A proline in a short loop, with framework and CDR3 side chains gathered around it, marked the site where a nanobody was modelled against V-type ATP synthase subunit F from an Actinomycetes bacterium. All structures and binding effects described here were computed, and none was measured.

Target sequence: MSDIYAIGDKNSILPFEAIGAKTIEATNDAEALNALKQVQDNKNVLLFITENLKAGIQDLLDNNPELIYLYIPPIRGATGDGAKQMNEIIQKAMGVKVV

Starting nanobody: QVQLVESGGGLVQPGGSLRLSCAASGIIFSISDAGWYRQAPGKQRELVARSRSSGITKYADSVKGRFTISRDNDKSTVYLQMNSLKPEDTAVYYCNINGRVIGAIIGMRSWGQGTQVTVSS

Here is the predicted structure of the unmutated complex.
């Protein structure tokens, strides 16, 4: 089974702990790069990354074609939609073929 | 859903040219990053060229000055013009599109199935 990581702001990544994901809080370019460097050498990793971090990390991801990642929208409010949004994201990820 | 169709590979002599094309569907191409990777037997897949949606490009050092990436947003197609080909350019070339899937809330990196480029005398 692949290790699942969620990288982003605390509100966006916290629901992923319920499915056993490892979470790394990152809210700026430096924190996002540090988070990716922690996982970039791990094989069989599935990364969920909040899309607001894309500009600072995409070059690193481009240089790591074996990494499997998905950009997710940040959770914006306390409406409870976070769990529903996470379930939708997980369902889509299970249907995605990477190789 | 997302489909990437590569074409333009083949057998060519050293010094020759090839133009690769990759037509994308199921993705919002105009705001997507597009690129080309290659993988030779026994080696890891490596970045050859990429184009951000902004138009900013990047090339592997080994292909600078010989390869040119371009895009046509109206046709949802990315191209790789390969000139002055060398035997070390022999590889399977993979189209890569990184962007938002039509009808979904996620962004993802998608890969083509690859097209063979063989440079030999």
């Amino acid at each position: 089974m692949s290790d699942i990581y969620a990288i982003g702001d605390k509100n966006s990544i916290l629901p992923f702990e319920a499915i056993g994901a490892k979470t790394i809080e990152a809210t700026n370019d430096a924190e996002a790069l540090n988070a990716l460097k922690q996982v970039q050498d791990n094989k069989n990793v599935l990364l969920f990354i909040t899309e607001n971090l894309k500009a600072g990390i995409q070059d690193l991801l481009d240089n790591n074609p074996e990494l499997i990642y998905l950009y997710i929208p940040p959770i914006r409010g306390a409406t409870g939609d976070g769990a529903k949004q996470m379930n939708e994201i997980i369902q889509k990820a299970m249907g995605v073929k990477v190789v | 859903q997302v489909q990437l169709v590569e074409s333009g590979g083949g057998l060519v002599q050293p010094g020759g040219s090839l133009r690769l094309s990759c037509a994308a569907s199921g993705i919002i191409f105009s705001i997507s990053d597009a690129g080309w990777y290659r993988q030779a037997p026994g080696k890891q897949r490596e970045l050859v060229a990429r184009s951000r949606s902004s138009g900013i490009t990047k090339y592997a050092d080994s292909v600078k000055g010989r390869f040119t990436i371009s895009r046509d947003n109206d046709k949802s197609t990315v191209y790789l013009q390969m000139n002055s080909l060398k035997p070390e350019d022999t590889a399977v070339y993979y189209c890569n599109i990184n962007g938002r899937v039509i009808g979904a809330i996620i962004g993802m990196r998608s890969w083509g199935q690859g097209t063979q480029v063989t440079v030999s005398s």

The proline, target P65, lay between a helix bearing target K54, D59 and D62 and a strand bearing target Y69 and Y71. Numbering is sequential along each chain, not by an antibody scheme. Each step mutated the template, the best nanobody so far.

The first step was S54→D + G107→I. In CDR2, S54 had no steady contact, while G107 in CDR3 made a backbone hydrogen bond with target Y71. Predicted affinity rose, and this variant became the template. I107 kept the bond and packed against Y71, D54 remained free, and the CDR2 salt bridges rearranged, with binder K58 now pairing with target D59. Covering the aromatic ring plausibly helped, although neither mutation was tested alone.

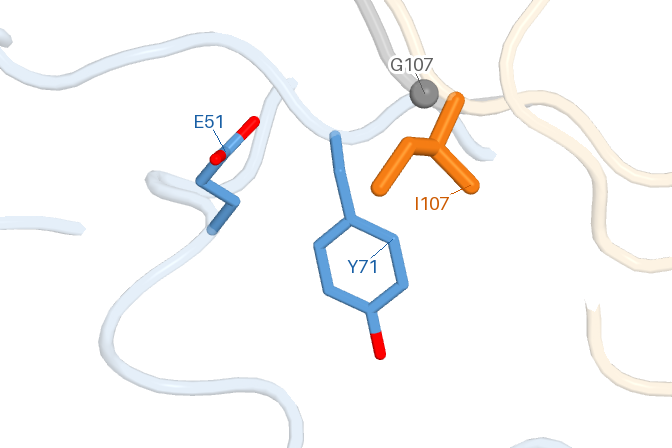
G107→I beside target E51 and Y71, with the old side chain gray, the new one orange and target residues blue. Only one of the repeated predictions is pictured each time, with dashes for its possible hydrogen bonds; only those that persist from model to model count as bonds in the text.

Next came I107→F + R109→Y, both in CDR3. I107 rested on target Y71, and R109 hydrogen-bonded to the backbone of target L61, N64, P65 and L67 while packing on P65 and Y69. Predicted affinity fell sharply. The nanobody adopted a different pose, with F107 against target I68 and A93 and Y109 against target E66. Arginine can donate hydrogen bonds to several carbonyls at once, which tyrosine cannot, so an anchor may have been lost.

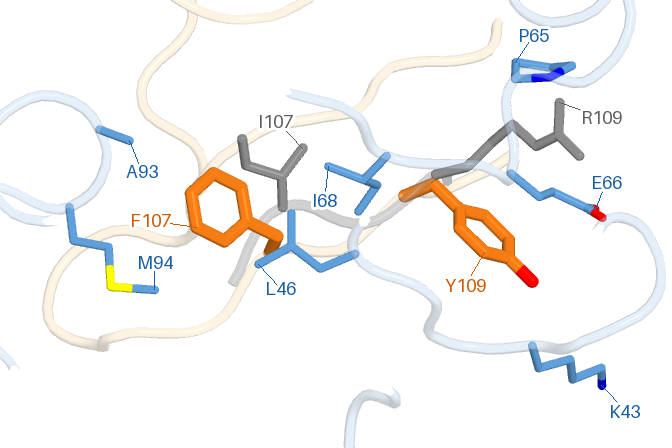
I107→F + R109→Y near target P65, E66, I68 and A93, with the old binder laid onto the new pose.

R50→Y + R109→L replaced a CDR2 salt bridge partner of target D62 and the arginine holding the target loop. The variant was a far poorer predicted binder. It had no reliable placement, perhaps because neither replacement was charged and leucine's side chain cannot form hydrogen bonds.

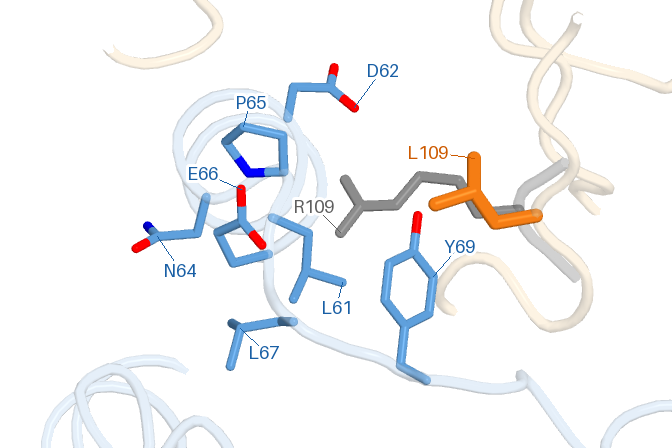
R109→L on the template's pose, beside target L61, N64, P65 and L67.

In D33→N + R109→M, the loop-binding arginine changed along with the CDR1 aspartate that paired with target K54. Predicted binding was greatly reduced, and no convincing pose emerged. Both replacements roughly preserved shape while removing charge, suggesting that shape was not enough.

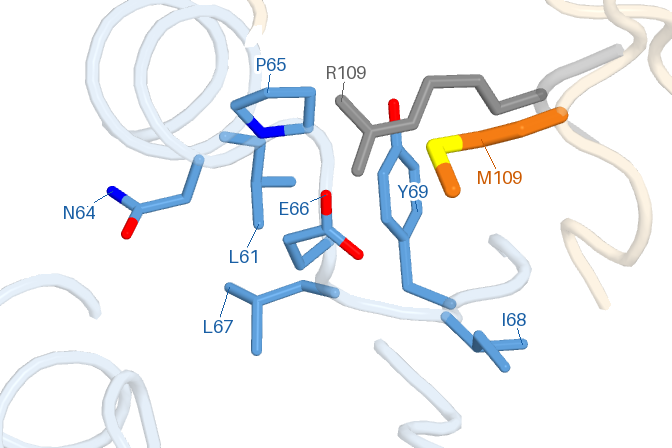
R109→M on the template's pose, near target N64, P65, L67 and Y69.

The following step, M108→V + R109→M, altered a CDR3 methionine that only grazed target Y69 and L70, together with its neighbor on the target loop. Predicted affinity was lower. V108 packed on target L70 and M109 on target I68 and Y69, but this hydrophobic contact apparently did not repay the lost backbone hydrogen bonds.

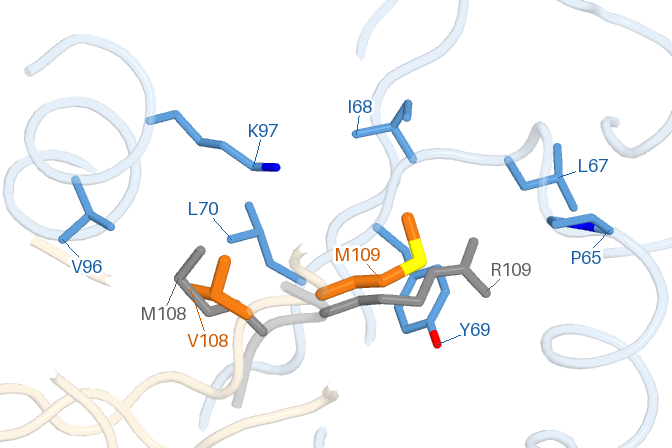
M108→V + R109→M near target P65, I68, Y69 and L70.

K58→R + A104→D changed the CDR2 lysine paired with target D59 and a CDR3 alanine that brushed target K92. Predicted affinity dropped steeply. Yet R58 kept the salt bridge and D104 still only brushed K92, so the contacts did not explain the result.

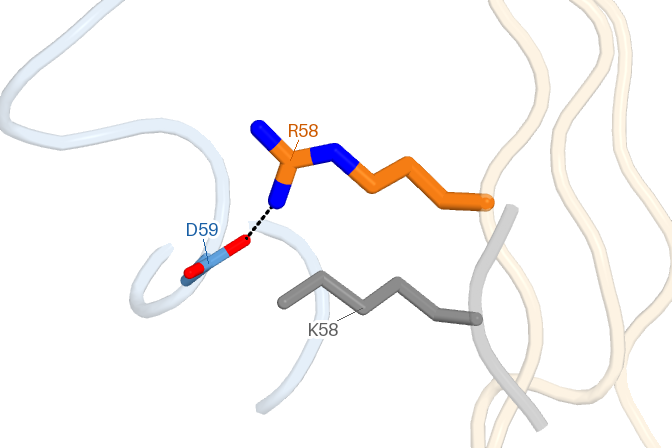
K58→R beside target D59.

I105→G removed a CDR3 side chain that packed on target P73 and I89. Predicted binding improved, and the variant became the template. G105 made only glancing contacts, but binder V101 now packed on target V96 and binder I106 on target A93. A small, flexible residue probably let the surrounding loop settle more closely against the target.

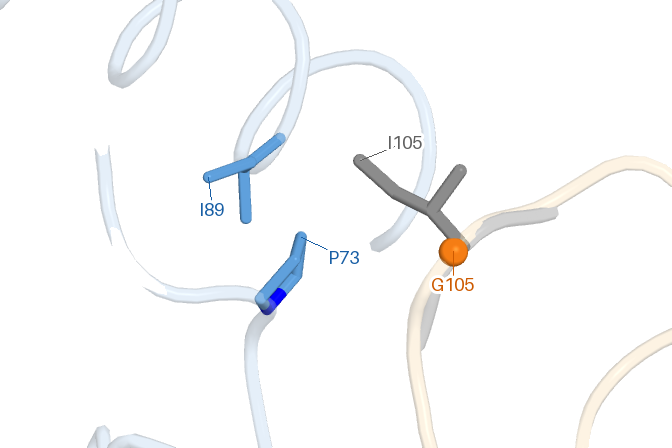
I105→G near target P73 and I89.

D33→S + R109→Y again involved the partner of target K54 and the loop-binding arginine, which by now also hydrogen-bonded to target Y69. Predicted affinity was much lower. No pose could be trusted, and hydroxyl groups seemed poor substitutes for these charged side chains.

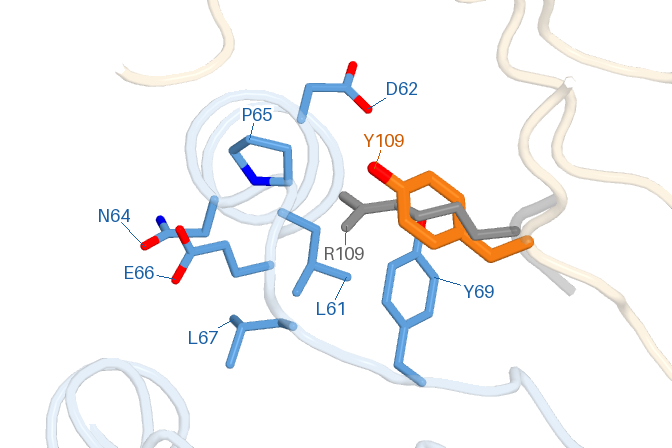
R109→Y on the template's pose, beside target N64, P65, L67 and Y69.

D33→S was then made alone, at the salt bridge to target K54. Predicted binding was strongly reduced. S33 found no steady partner, and binder R52 lost its salt bridge with target D59. This isolated D33 as important, most likely because short, neutral serine could not pair with the lysine as a carboxylate did.

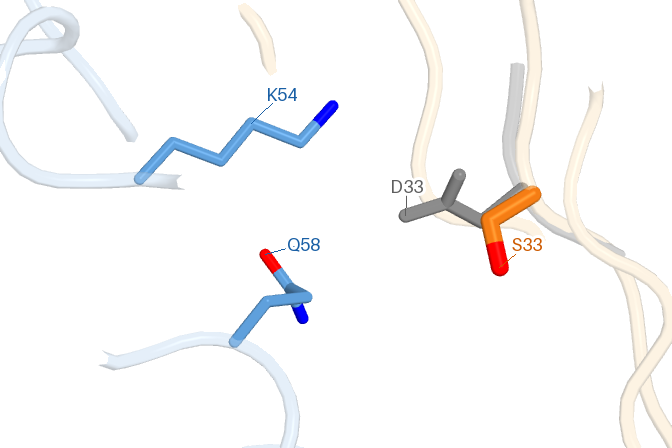
D33→S near target K54 and Q58.

D33→Y + N98→Y exchanged the same aspartate and a CDR3 asparagine hydrogen-bonded to target Q58 and Y69. The result was a much poorer predicted binder with no dependable pose. Losing D33 might have sufficed, although the bulky rings may also have crowded these polar contacts.

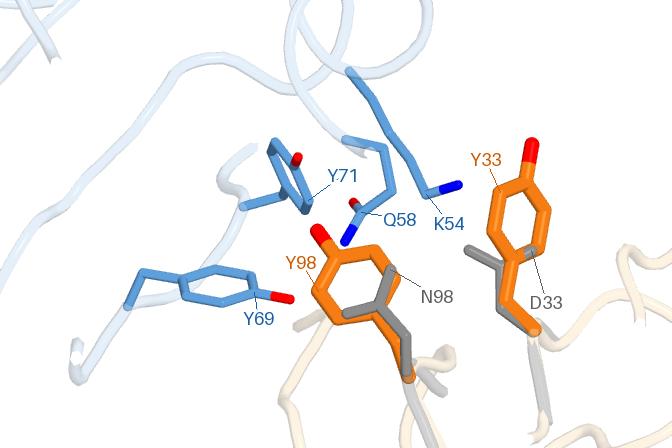
D33→Y + N98→Y on the template's pose, near target K54, Q58, Y69 and Y71.

R100→K + R109→Y changed the CDR3 arginines that paired with target E51 and held the target loop. Predicted affinity fell a long way, and the placement became uncertain. Lysine retained the positive charge, so suspicion fell more on Y109, though the effects were not separated.

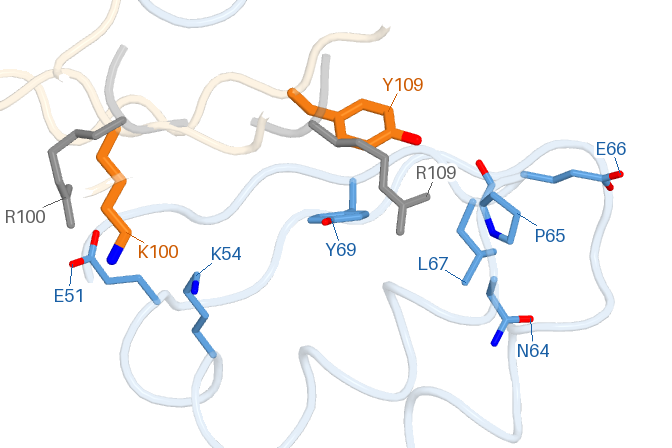
R100→K + R109→Y on the template's pose, near target E51, P65, L67 and Y69.

In R52→Y + I107→Y, the original CDR2 arginine paired with target D59, while the isoleucine packed on target K54 and Y71 and shared a backbone hydrogen bond with Y71. Predicted affinity declined. Y107 preserved those contacts, but Y52 hydrogen-bonded to target D62 instead, and binder R109 lost its hydrogen bonds to target P65 and Y69. Giving up the salt bridge and loosening the hold on the loop could each have contributed.

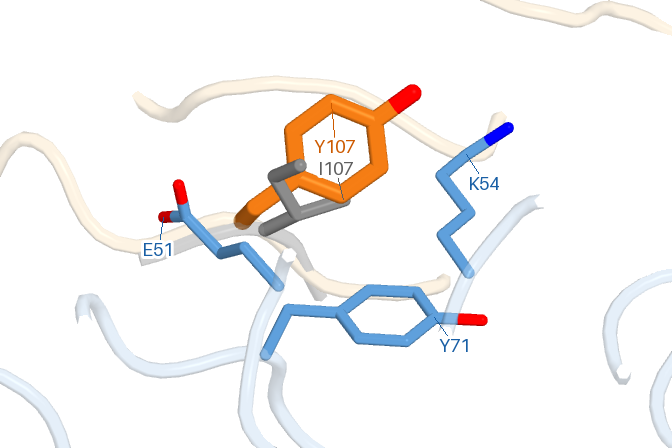
I107→Y beside target E51, K54 and Y71.

G105→S + R109→E altered the glycine lying lightly against the target near P73 and the arginine bound to the loop backbone. Predicted binding was reduced. S105 packed on target P73, and binder V101 lost contact with target V96. E109 still engaged target Y69, but it could not donate hydrogen bonds to carbonyls and sat near the like charge of target D62, both probable costs.

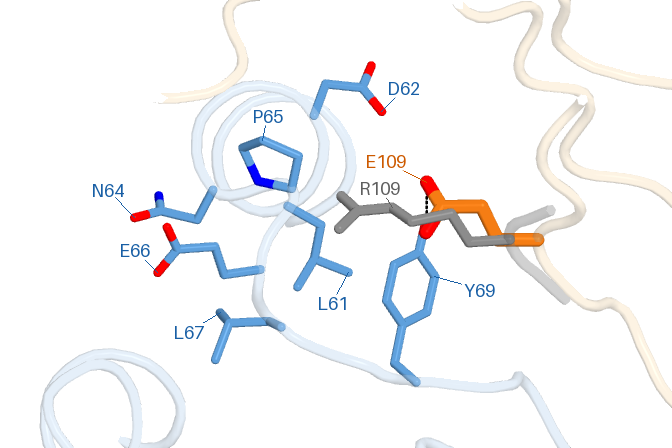
R109→E near target D62, P65, L67 and Y69.

M108→P replaced a methionine that now packed on target L70 and V96. Predicted affinity was far lower. The pose shifted, P108 scarcely reached L70, and binder V101, N98 and A104 lost contacts with target V96, Q58 and K92, respectively, despite some new contacts forming. Proline's short reach and constrained backbone probably disrupted the fit of CDR3 along the target strand.

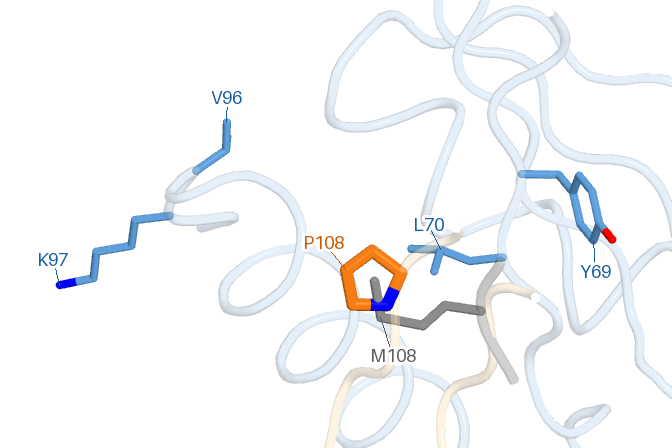
M108→P beside target Y69, L70 and V96.

R50→T + R100→L changed the salt bridge partners of target D62 and E51. Predicted affinity fell markedly, leaving no credible pose. The nanobody had presumably lost too much charge complementarity to this acidic surface, though neither arginine's share could be assigned.

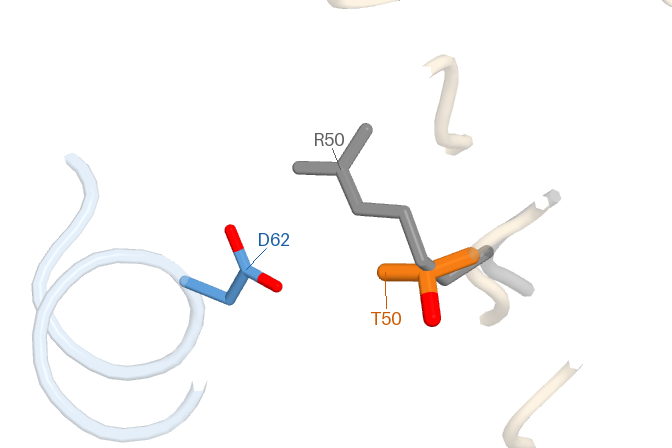
R50→T on the template's pose, beside target D62.

R100→Y + M108→Q replaced the partner of target E51 and the methionine resting on target L70 and V96. This was a far poorer predicted binder. Y100 made no steady contact, Q108 packed only on L70, and binder V101 also left target V96. A lost salt bridge and a polar amide on a hydrophobic patch were both plausible causes.

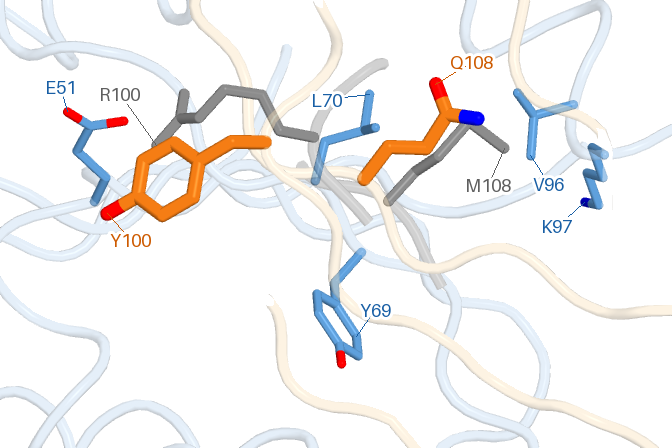
R100→Y + M108→Q near target E51, L70 and V96.

The best design carried S54→D + I105→G + G107→I. Its predicted affinity was much higher than that of the starting nanobody, and its interface was modelled with confidence.

Final nanobody: QVQLVESGGGLVQPGGSLRLSCAASGIIFSISDAGWYRQAPGKQRELVARSRSDGITKYADSVKGRFTISRDNDKSTVYLQMNSLKPEDTAVYYCNINGRVIGAGIIMRSWGQGTQVTVSS

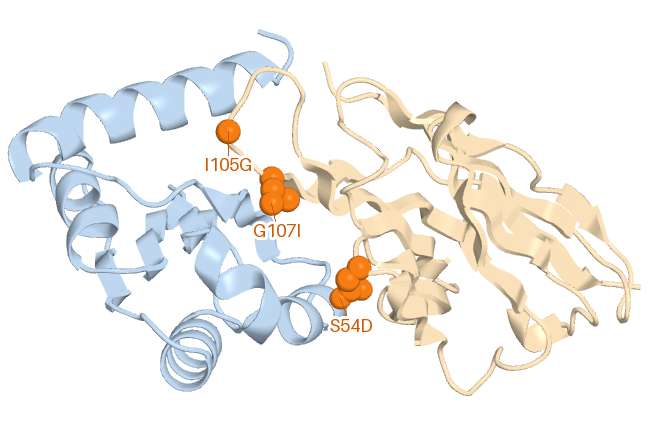
The final complex, with the target pale blue, the binder pale orange and side chains that differ from the start as orange spheres.

The predictions favored a binder that matched the target's charges: aspartate at 33 for target K54, arginines at 50, 52 and 100 for target D62, D59 and E51, and lysine at 58 for D59. Of these, only D33 was tested alone. They also favored arginine at 109, bonded to the backbone around target P65, where binder Y37, R45 and W111 packed. Every variant lacking R109 was a poorer predicted binder, although each carried a second mutation.

Along the target strand, the preferred CDR3 had a small polar N98 for target Q58 and Y69, an aliphatic I107 against target Y71, and a long hydrophobic M108 across target L70 and V96. Glycine was favored at 105, apparently because it let its neighbors pack. The predictions argued against neutralizing the salt bridges, placing an acid near target D62, putting proline at 108, or trading the hydrogen bonds of R109 for hydrophobic bulk.